# Fitting a minibinder to a rhodanese-like domain

How can a small protein cover a greasy patch when charged and polar groups lie right beside it? That is the problem posed by this site on a rhodanese-like domain-containing protein from Marivivens. Burying leucine and methionine is generally favorable, but taking water away from the neighboring acids, arginine and glutamines has a cost unless they find new partners.

The target sequence: MFQMLRSAMTPAAPANRVTVQDAIAKSKTDEVVVIDVRDISEIKASGMAEGAVHVPLATLQMKANPSSPECLDVFKSGKPVAVYCAAGGRAGMAVQALQGFGYDAHNIGGFGHWAQAGGPVRR

The starting minibinder, 86 residues long: MSKYEKMVEEMKKEIIERLKEKGLEPRNDLVDTMLFLVLTAVLNPELGKSEFMKKFYEFLKKHASEEERKIIGEIAVEVVEKYLSQ

Folding the sequences together gives this model.
Amino acid sequence: MFQMLRSAMTPAAPANRVTVQDAIAKSKTDEVVVIDVRDISEIKASGMAEGAVHVPLATLQMKANPSSPECLDVFKSGKPVAVYCAAGGRAGMAVQALQGFGYDAHNIGGFGHWAQAGGPVRR
Amino acid sequence: MSKYEKMVEEMKKEIIERLKEKGLEPRNDLVDTMLFLVLTAVLNPELGKSEFMKKFYEFLKKHASEEERKIIGEIAVEVVEKYLSQ
Repeated sequence: MFQMLRSAMTPAAPANRVTVQDAIAKSKTDEVVVIDVRDISEIKASGMAEGAVHVPLATLQMKANPSSPECLDVFKSGKPVAVYCAAGGRAGMAVQALQGFGYDAHNIGGFGHWAQAGGPVRR
Repeated sequence: MSKYEKMVEEMKKEIIERLKEKGLEPRNDLVDTMLFLVLTAVLNPELGKSEFMKKFYEFLKKHASEEERKIIGEIAVEVVEKYLSQ
């Protein structure tokens, strides 16, 4: 119908925004997909969120694209997607791309924020 | 390693080498951003090349000096052209 007009309208803040606290809670019950988009060297240095999937930012367009044969099964679950990087900038770009593919994607900031909020970490 | 993953690793190396040649630190956030935007341009050559470059420069305004942005933009264009010519 008027899909283009809907896209051009100013969106309200979503009522179902996933914060870092929400992502931690939902990860414990397998109700969210947590994605670390950092380079592998950063993960080797700091560890990563326990239960998160490592998808380097550069690979996202193939690994999260539903039309790609390389699309990871984790993206096919229908769960919200919570993305972090070191500080939130790369996660923001990742969220834009994920939303373009139709995912319910949320920027939860940096790995430090996950850890500070009490999120479980693995090495 | 898949054909895509090999291309990504080669592009990453190319970007890092060109940044170093120009005296720029290949910080992870910069390299990842450049690689992501270059891959978008290479994989979707019909997606408004000038519009894509505008988004790239808009992102860099927040993260690089004017002189650095010009150098980074030149590197990104050179890498896109190399991979489109293959």

All structures and outcomes here are computed, so experiments might tell a different story. Each candidate makes swaps in the incumbent, the best binder so far. Residues belong to the binder unless identified as the target's.

## 1. E5→H/F36→L

On helix 1, E5 forms a salt bridge with target K63. On helix 2, F36 rests against target L57, Q61, M93 and A97. Is this candidate predicted to bind better than the incumbent, worse, or the same?

Worse, so the starting design stays. H5 only grazes target E70, and L36 keeps just target L57 and M93. Other contacts shift, with L47 reaching target G100 and F101. The lost bridge, the smaller hydrophobic side chain, or both may be responsible.

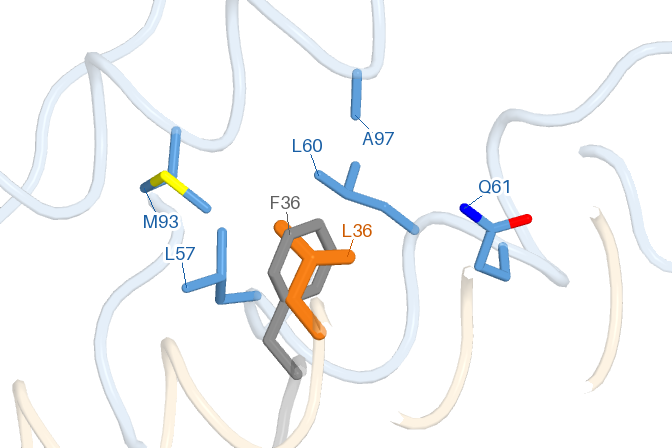
F36→L near target L57, Q61, M93 and A97, with the old side chain gray, the new one orange and target residues blue. Throughout, dashed lines are the polar contacts of just the one model drawn; the text goes by what most predictions agree on, which may be fewer bonds.

## 2. S2→V/L39→E

S2, in the opening loop, hydrogen-bonds to target E70, while L39 on helix 2 leans on target A58. What do these swaps do to the modelled strength of the complex?

They weaken it, and both are dropped. V2 has no lasting partner, and E39 merely brushes target A58 and Q61. Losing a hydroxyl and putting a charge at a nonpolar contact are both plausible costs.

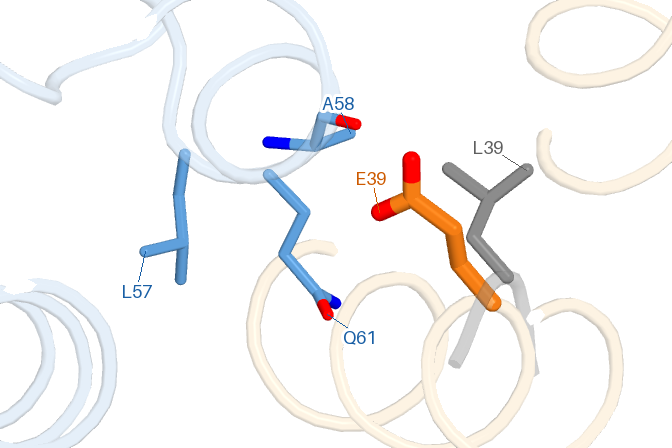
L39→E beside target L57, A58 and Q61.

## 3. E5→Y/D29→Y

E5 pairs with target K63, and D29 on helix 2 lies against target R90. Are tyrosines here expected to enhance affinity or reduce it?

They are expected to reduce it sharply, so the incumbent holds. The candidate has no reliable placement from which to read contacts. Each swap removes an acid beside a positive target residue, which may explain the loss.

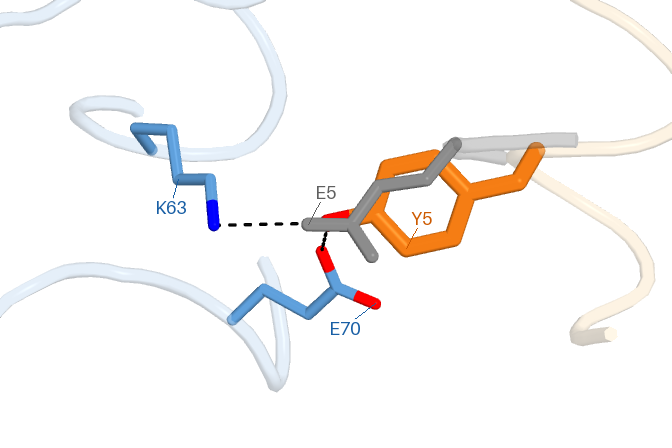
E5→Y with target K63 and E70.

## 4. N28→H/L43→N

Both positions are on helix 2, where N28 touches target E42 and L43 skims target M62. How is predicted binding affected?

Positively, and this candidate becomes the incumbent. H28 keeps the contact with target E42, adds target D39 and hydrogen-bonds to target S41, while N43 hardly reaches target Q61. A ring that can donate hydrogen bonds seems suited to this acidic corner, although the two swaps' contributions cannot be separated.

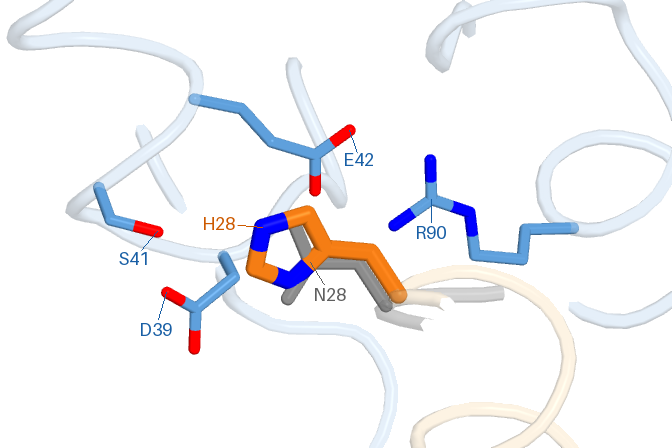
N28→H among target D39, S41, E42 and R90.

## 5. K12→E/D29→L

K12 on helix 1 makes a salt bridge with target D39, and D29 adjoins target R90. Is computed binding better, worse or the same with these swaps?

Far worse, and neither is kept. No trustworthy bound arrangement emerges. E12 would probably repel target D39, and leucine offers target R90 no opposite charge.

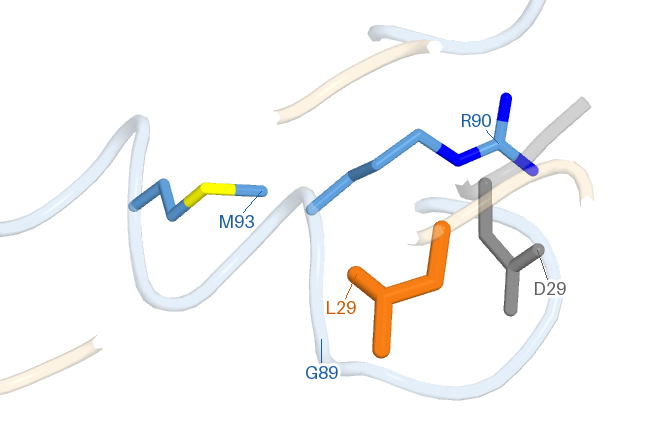
D29→L next to target G89, R90 and M93.

## 6. K12→M/F59→L

K12 bridges to target D39, while F59 on helix 3 nestles against target M9 and M93. What does this pair do to the predicted strength of the complex?

It weakens it greatly, so the incumbent stays. The binder's position becomes uncertain. Methionine has roughly lysine's reach without its charge, and leucine lacks the aromatic face that methionines often favor, so either swap could matter.

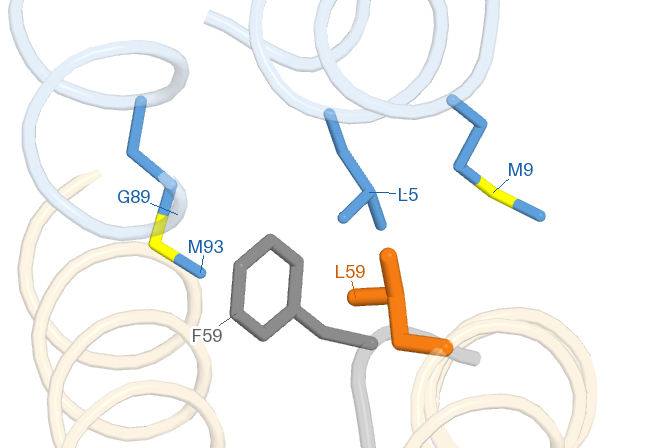
F59→L with target L5, M9, G89 and M93.

## 7. Y4→I/D29→N/D32→E/T33→V

Y4 on helix 1 touches target M62. On helix 2, D29 meets target R90, T33 meets target M93, and D32 forms a salt bridge with target R90 close to target D39 and E42. Are these swaps expected to be affinity-enhancing or affinity-reducing?

Strongly reducing, by the prediction, and all are discarded. There is no dependable structure to assign blame from. The helix 2 swaps look conservative, but together they remove a charge, lengthen an acid and delete a hydroxyl within a small area.

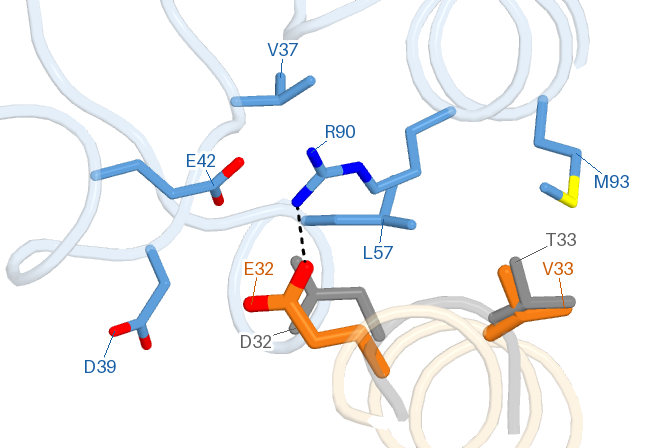
D32→E/T33→V near target D39, E42, L57, R90 and M93.

## 8. Y4→S/F36→Y

Y4 rests on target M62, and F36 covers target L57, Q61, M93 and A97. How is modelled binding affected by shrinking one and adding a hydroxyl to the other?

It isn't, really, and the incumbent remains. S4 scarcely meets target M62, while Y36 retains target L57, Q61 and M93. Unless the effects cancel, this suggests that the ring at position 4 is dispensable and that tyrosine can serve at 36 in this setting.

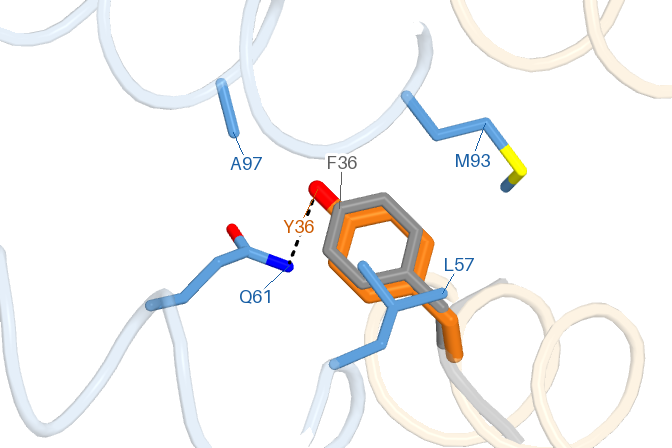
F36→Y against target L57, Q61, M93 and A97.

## 9. H28→Y/F36→Y/L39→K/F59→Y

H28 engages target D39, S41 and E42, and F36 covers the patch around target L57. L39 touches target A58, and F59 touches target M9 and M93. Does this candidate come out better, worse or the same in predicted binding?

Much worse, so it is set aside. Its contacts cannot be read with confidence. Since the previous candidate tolerates Y36, suspicion leans toward the lost histidine or the polar groups added at the nonpolar contacts of 39 and 59.

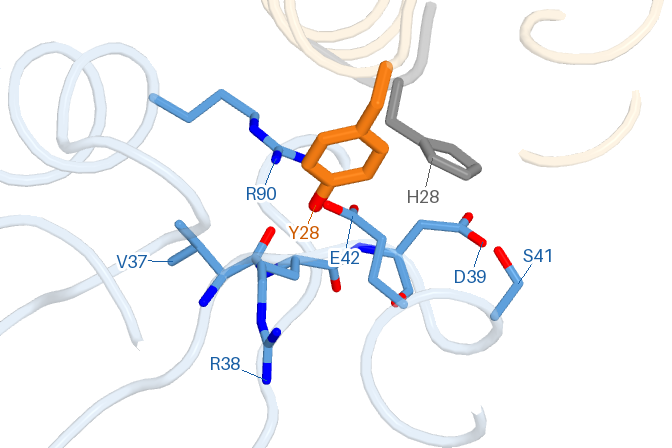
H28→Y, overlaid on the earlier design's pose, near target D39, S41, E42 and R90.

## 10. T40→I/L47→E/E51→K/Y57→K

T40 on helix 2 hydrogen-bonds to target Q61. Loop residue L47 and helix 3 residues E51 and Y57 have no regular target partners. What do these swaps do to the computed strength of the complex?

They strengthen it, and all four carry forward. I40 now lies against target Q61, K51 makes a backbone hydrogen bond with target Q96, and the unchanged F52 gains target Q96 and A97. E47 and K57 remain unengaged. Helix 3 may be seated more closely, but no single swap can claim the gain.

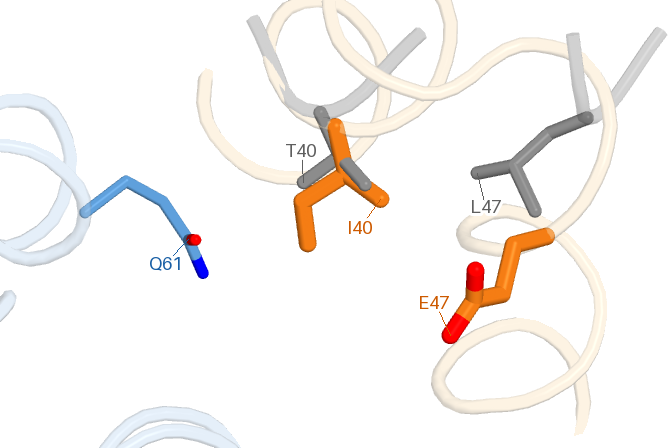
T40→I/L47→E with target Q61.

## 11. D32→R/F52→N

D32 pairs with target R90 despite the nearby target acids D39 and E42, and F52 sits on target Q96 and A97. Should we expect these swaps to enhance or reduce affinity?

A steep reduction is expected, leaving the incumbent in place. No convincing complex is predicted. Arginine might suit the acids, but it would face the positive target R90, while asparagine gives up F52's broad nonpolar surface.

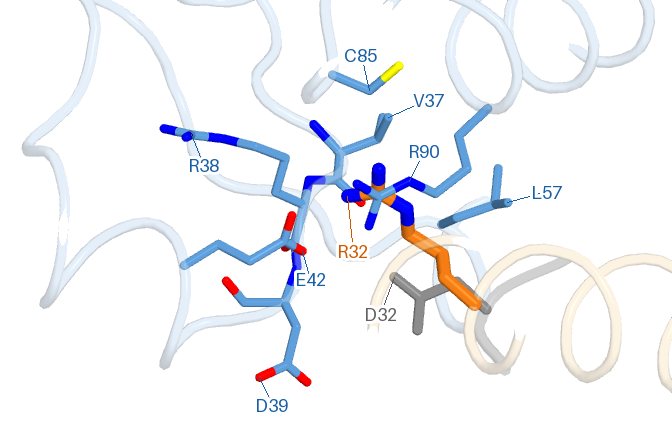
D32→R, superimposed on the earlier design's pose, among target D39, E42, L57 and R90.

## 12. D32→E/F36→Y

D32 holds its bridge to target R90, and F36 in this incumbent contacts target L57 and M93. How is predicted binding affected when each grows a little?

Very negatively, so neither swap stays. Y36 keeps both contacts, but E32 loses target R90 while remaining near the like charge of target D39. H28 also parts from target D39, D29 from target R90, and F52 from target A97. The longer acid is the likelier cause, given candidate 8, though that comparison involves a different background.

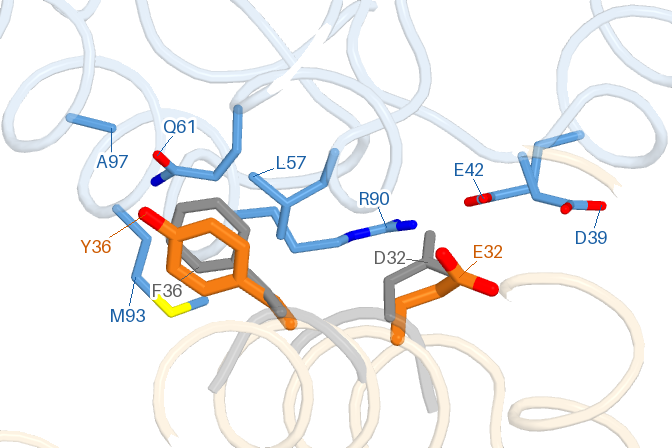
D32→E/F36→Y beside target D39, E42, L57, R90 and M93.

## 13. F36→R/I40→R

F36 lies on target L57 and M93, and I40 on target Q61. With arginine at both, is modelled binding better, worse or the same?

Worse by a wide margin, and the incumbent stands. The binder cannot be placed reliably. A likely difficulty is burying positive charge against a largely nonpolar patch.

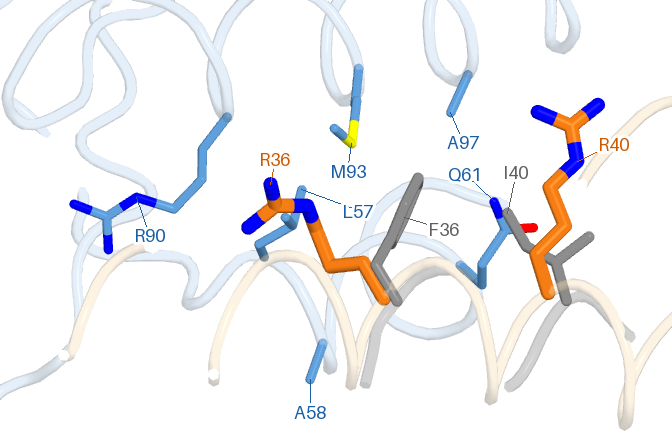
F36→R/I40→R, mapped onto the earlier design's pose, near target L57, A58, Q61 and M93.

## 14. Y4→L/H28→P

Y4 contacts target M62, while H28 touches target D39 and E42 and hydrogen-bonds to target S41. What happens to the predicted strength of the complex?

It falls, and the swaps are dropped. L4 still reaches target M62, but P28 keeps only target E42. Proline cannot donate a hydrogen bond and can disturb a helix, making it the more probable cause.

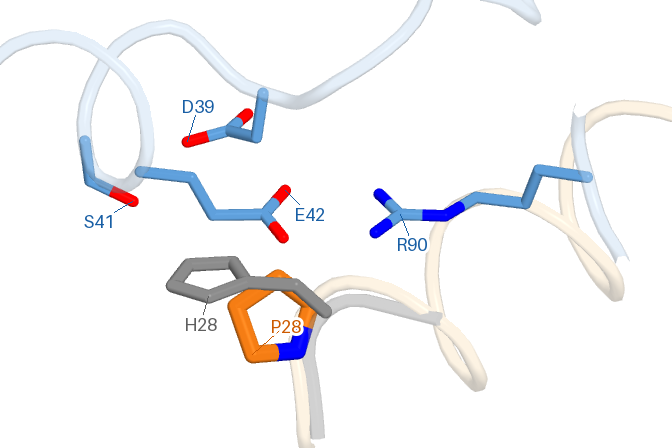
H28→P with target D39, S41, E42 and R90.

## 15. M1→Q/K49→A

Neither M1, at the start of the chain, nor K49, on helix 3, touches the target consistently. Are these swaps expected to enhance or reduce affinity?

They are expected to enhance it, giving a new incumbent. Q1 and A49 also lack stable partners, although the unchanged K55 gains a contact with target G92. The contacts do not explain how the swaps help.

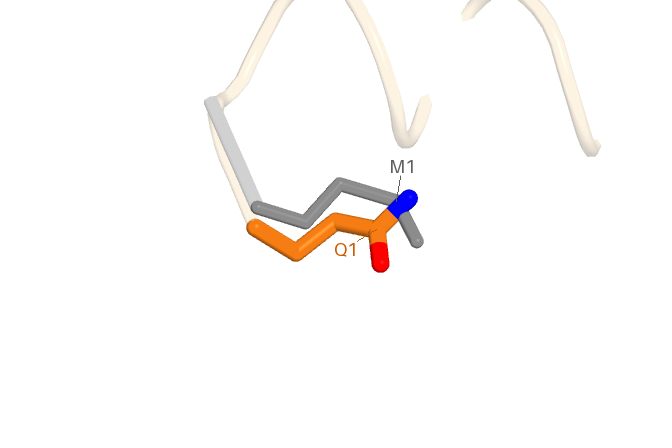
M1→Q, with no target residue close enough to draw.

## 16. E17→K/K54→Y

E17 on helix 1 and K54 on helix 3 make no persistent contact with the target. How is computed binding affected?

Hardly at all, so the incumbent is retained. Both new side chains stay unpartnered, which fits the result. Y4 gains a hydrogen bond to the backbone of target A58 without evident benefit.

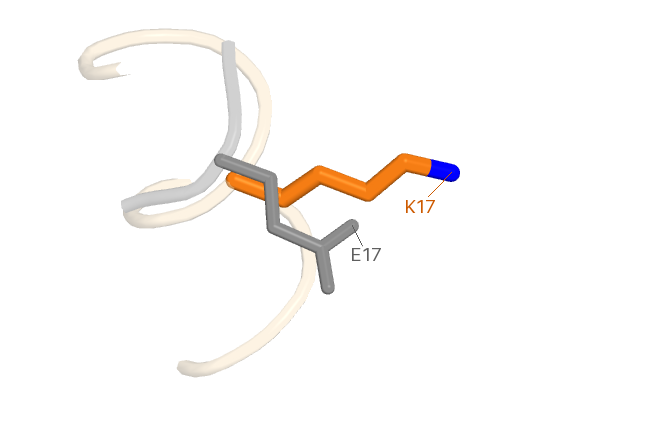
E17→K, with no target residue within drawing range.

## What the predictions favor

The best design is candidate 15, which carries M1→Q/N28→H/T40→I/L43→N/L47→E/K49→A/E51→K/Y57→K. Its predicted binding is far better than the start's, and its interface is modelled with confidence.

Its sequence: QSKYEKMVEEMKKEIIERLKEKGLEPRHDLVDTMLFLVLIAVNNPEEGASKFMKKFKEFLKKHASEEERKIIGEIAVEVVEKYLSQ

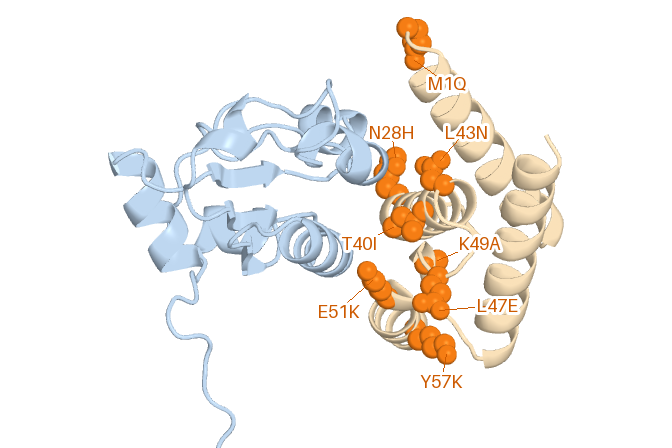
The final complex, with the target pale blue, the binder pale orange and side chains that differ from the start as orange spheres.

Helix 2 carries most of the interface. Over the target's nonpolar patch, the predictions favor an aromatic ring at 36 against target L57 and M93, leucines at 35 and 39 on target A58, and isoleucine at 40 beside target Q61. T33 also meets target M93. Helix 3 extends the coverage to target G92, Q96 and A97 through K51, aromatic F52 and K55.

At the charged edge, they favor a positive K12 for target D39, a hydrogen-bonding histidine at 28 for target S41, and short acids at 29 and 32 for target R90. Position 4 appears more forgiving.

Because the swaps come in groups, these preferences are inferences. They argue against removing or reversing the paired charges, lengthening D32, putting proline at 28, giving up the phenylalanine rings at 36, 52 and 59, or bringing charge onto the nonpolar patch.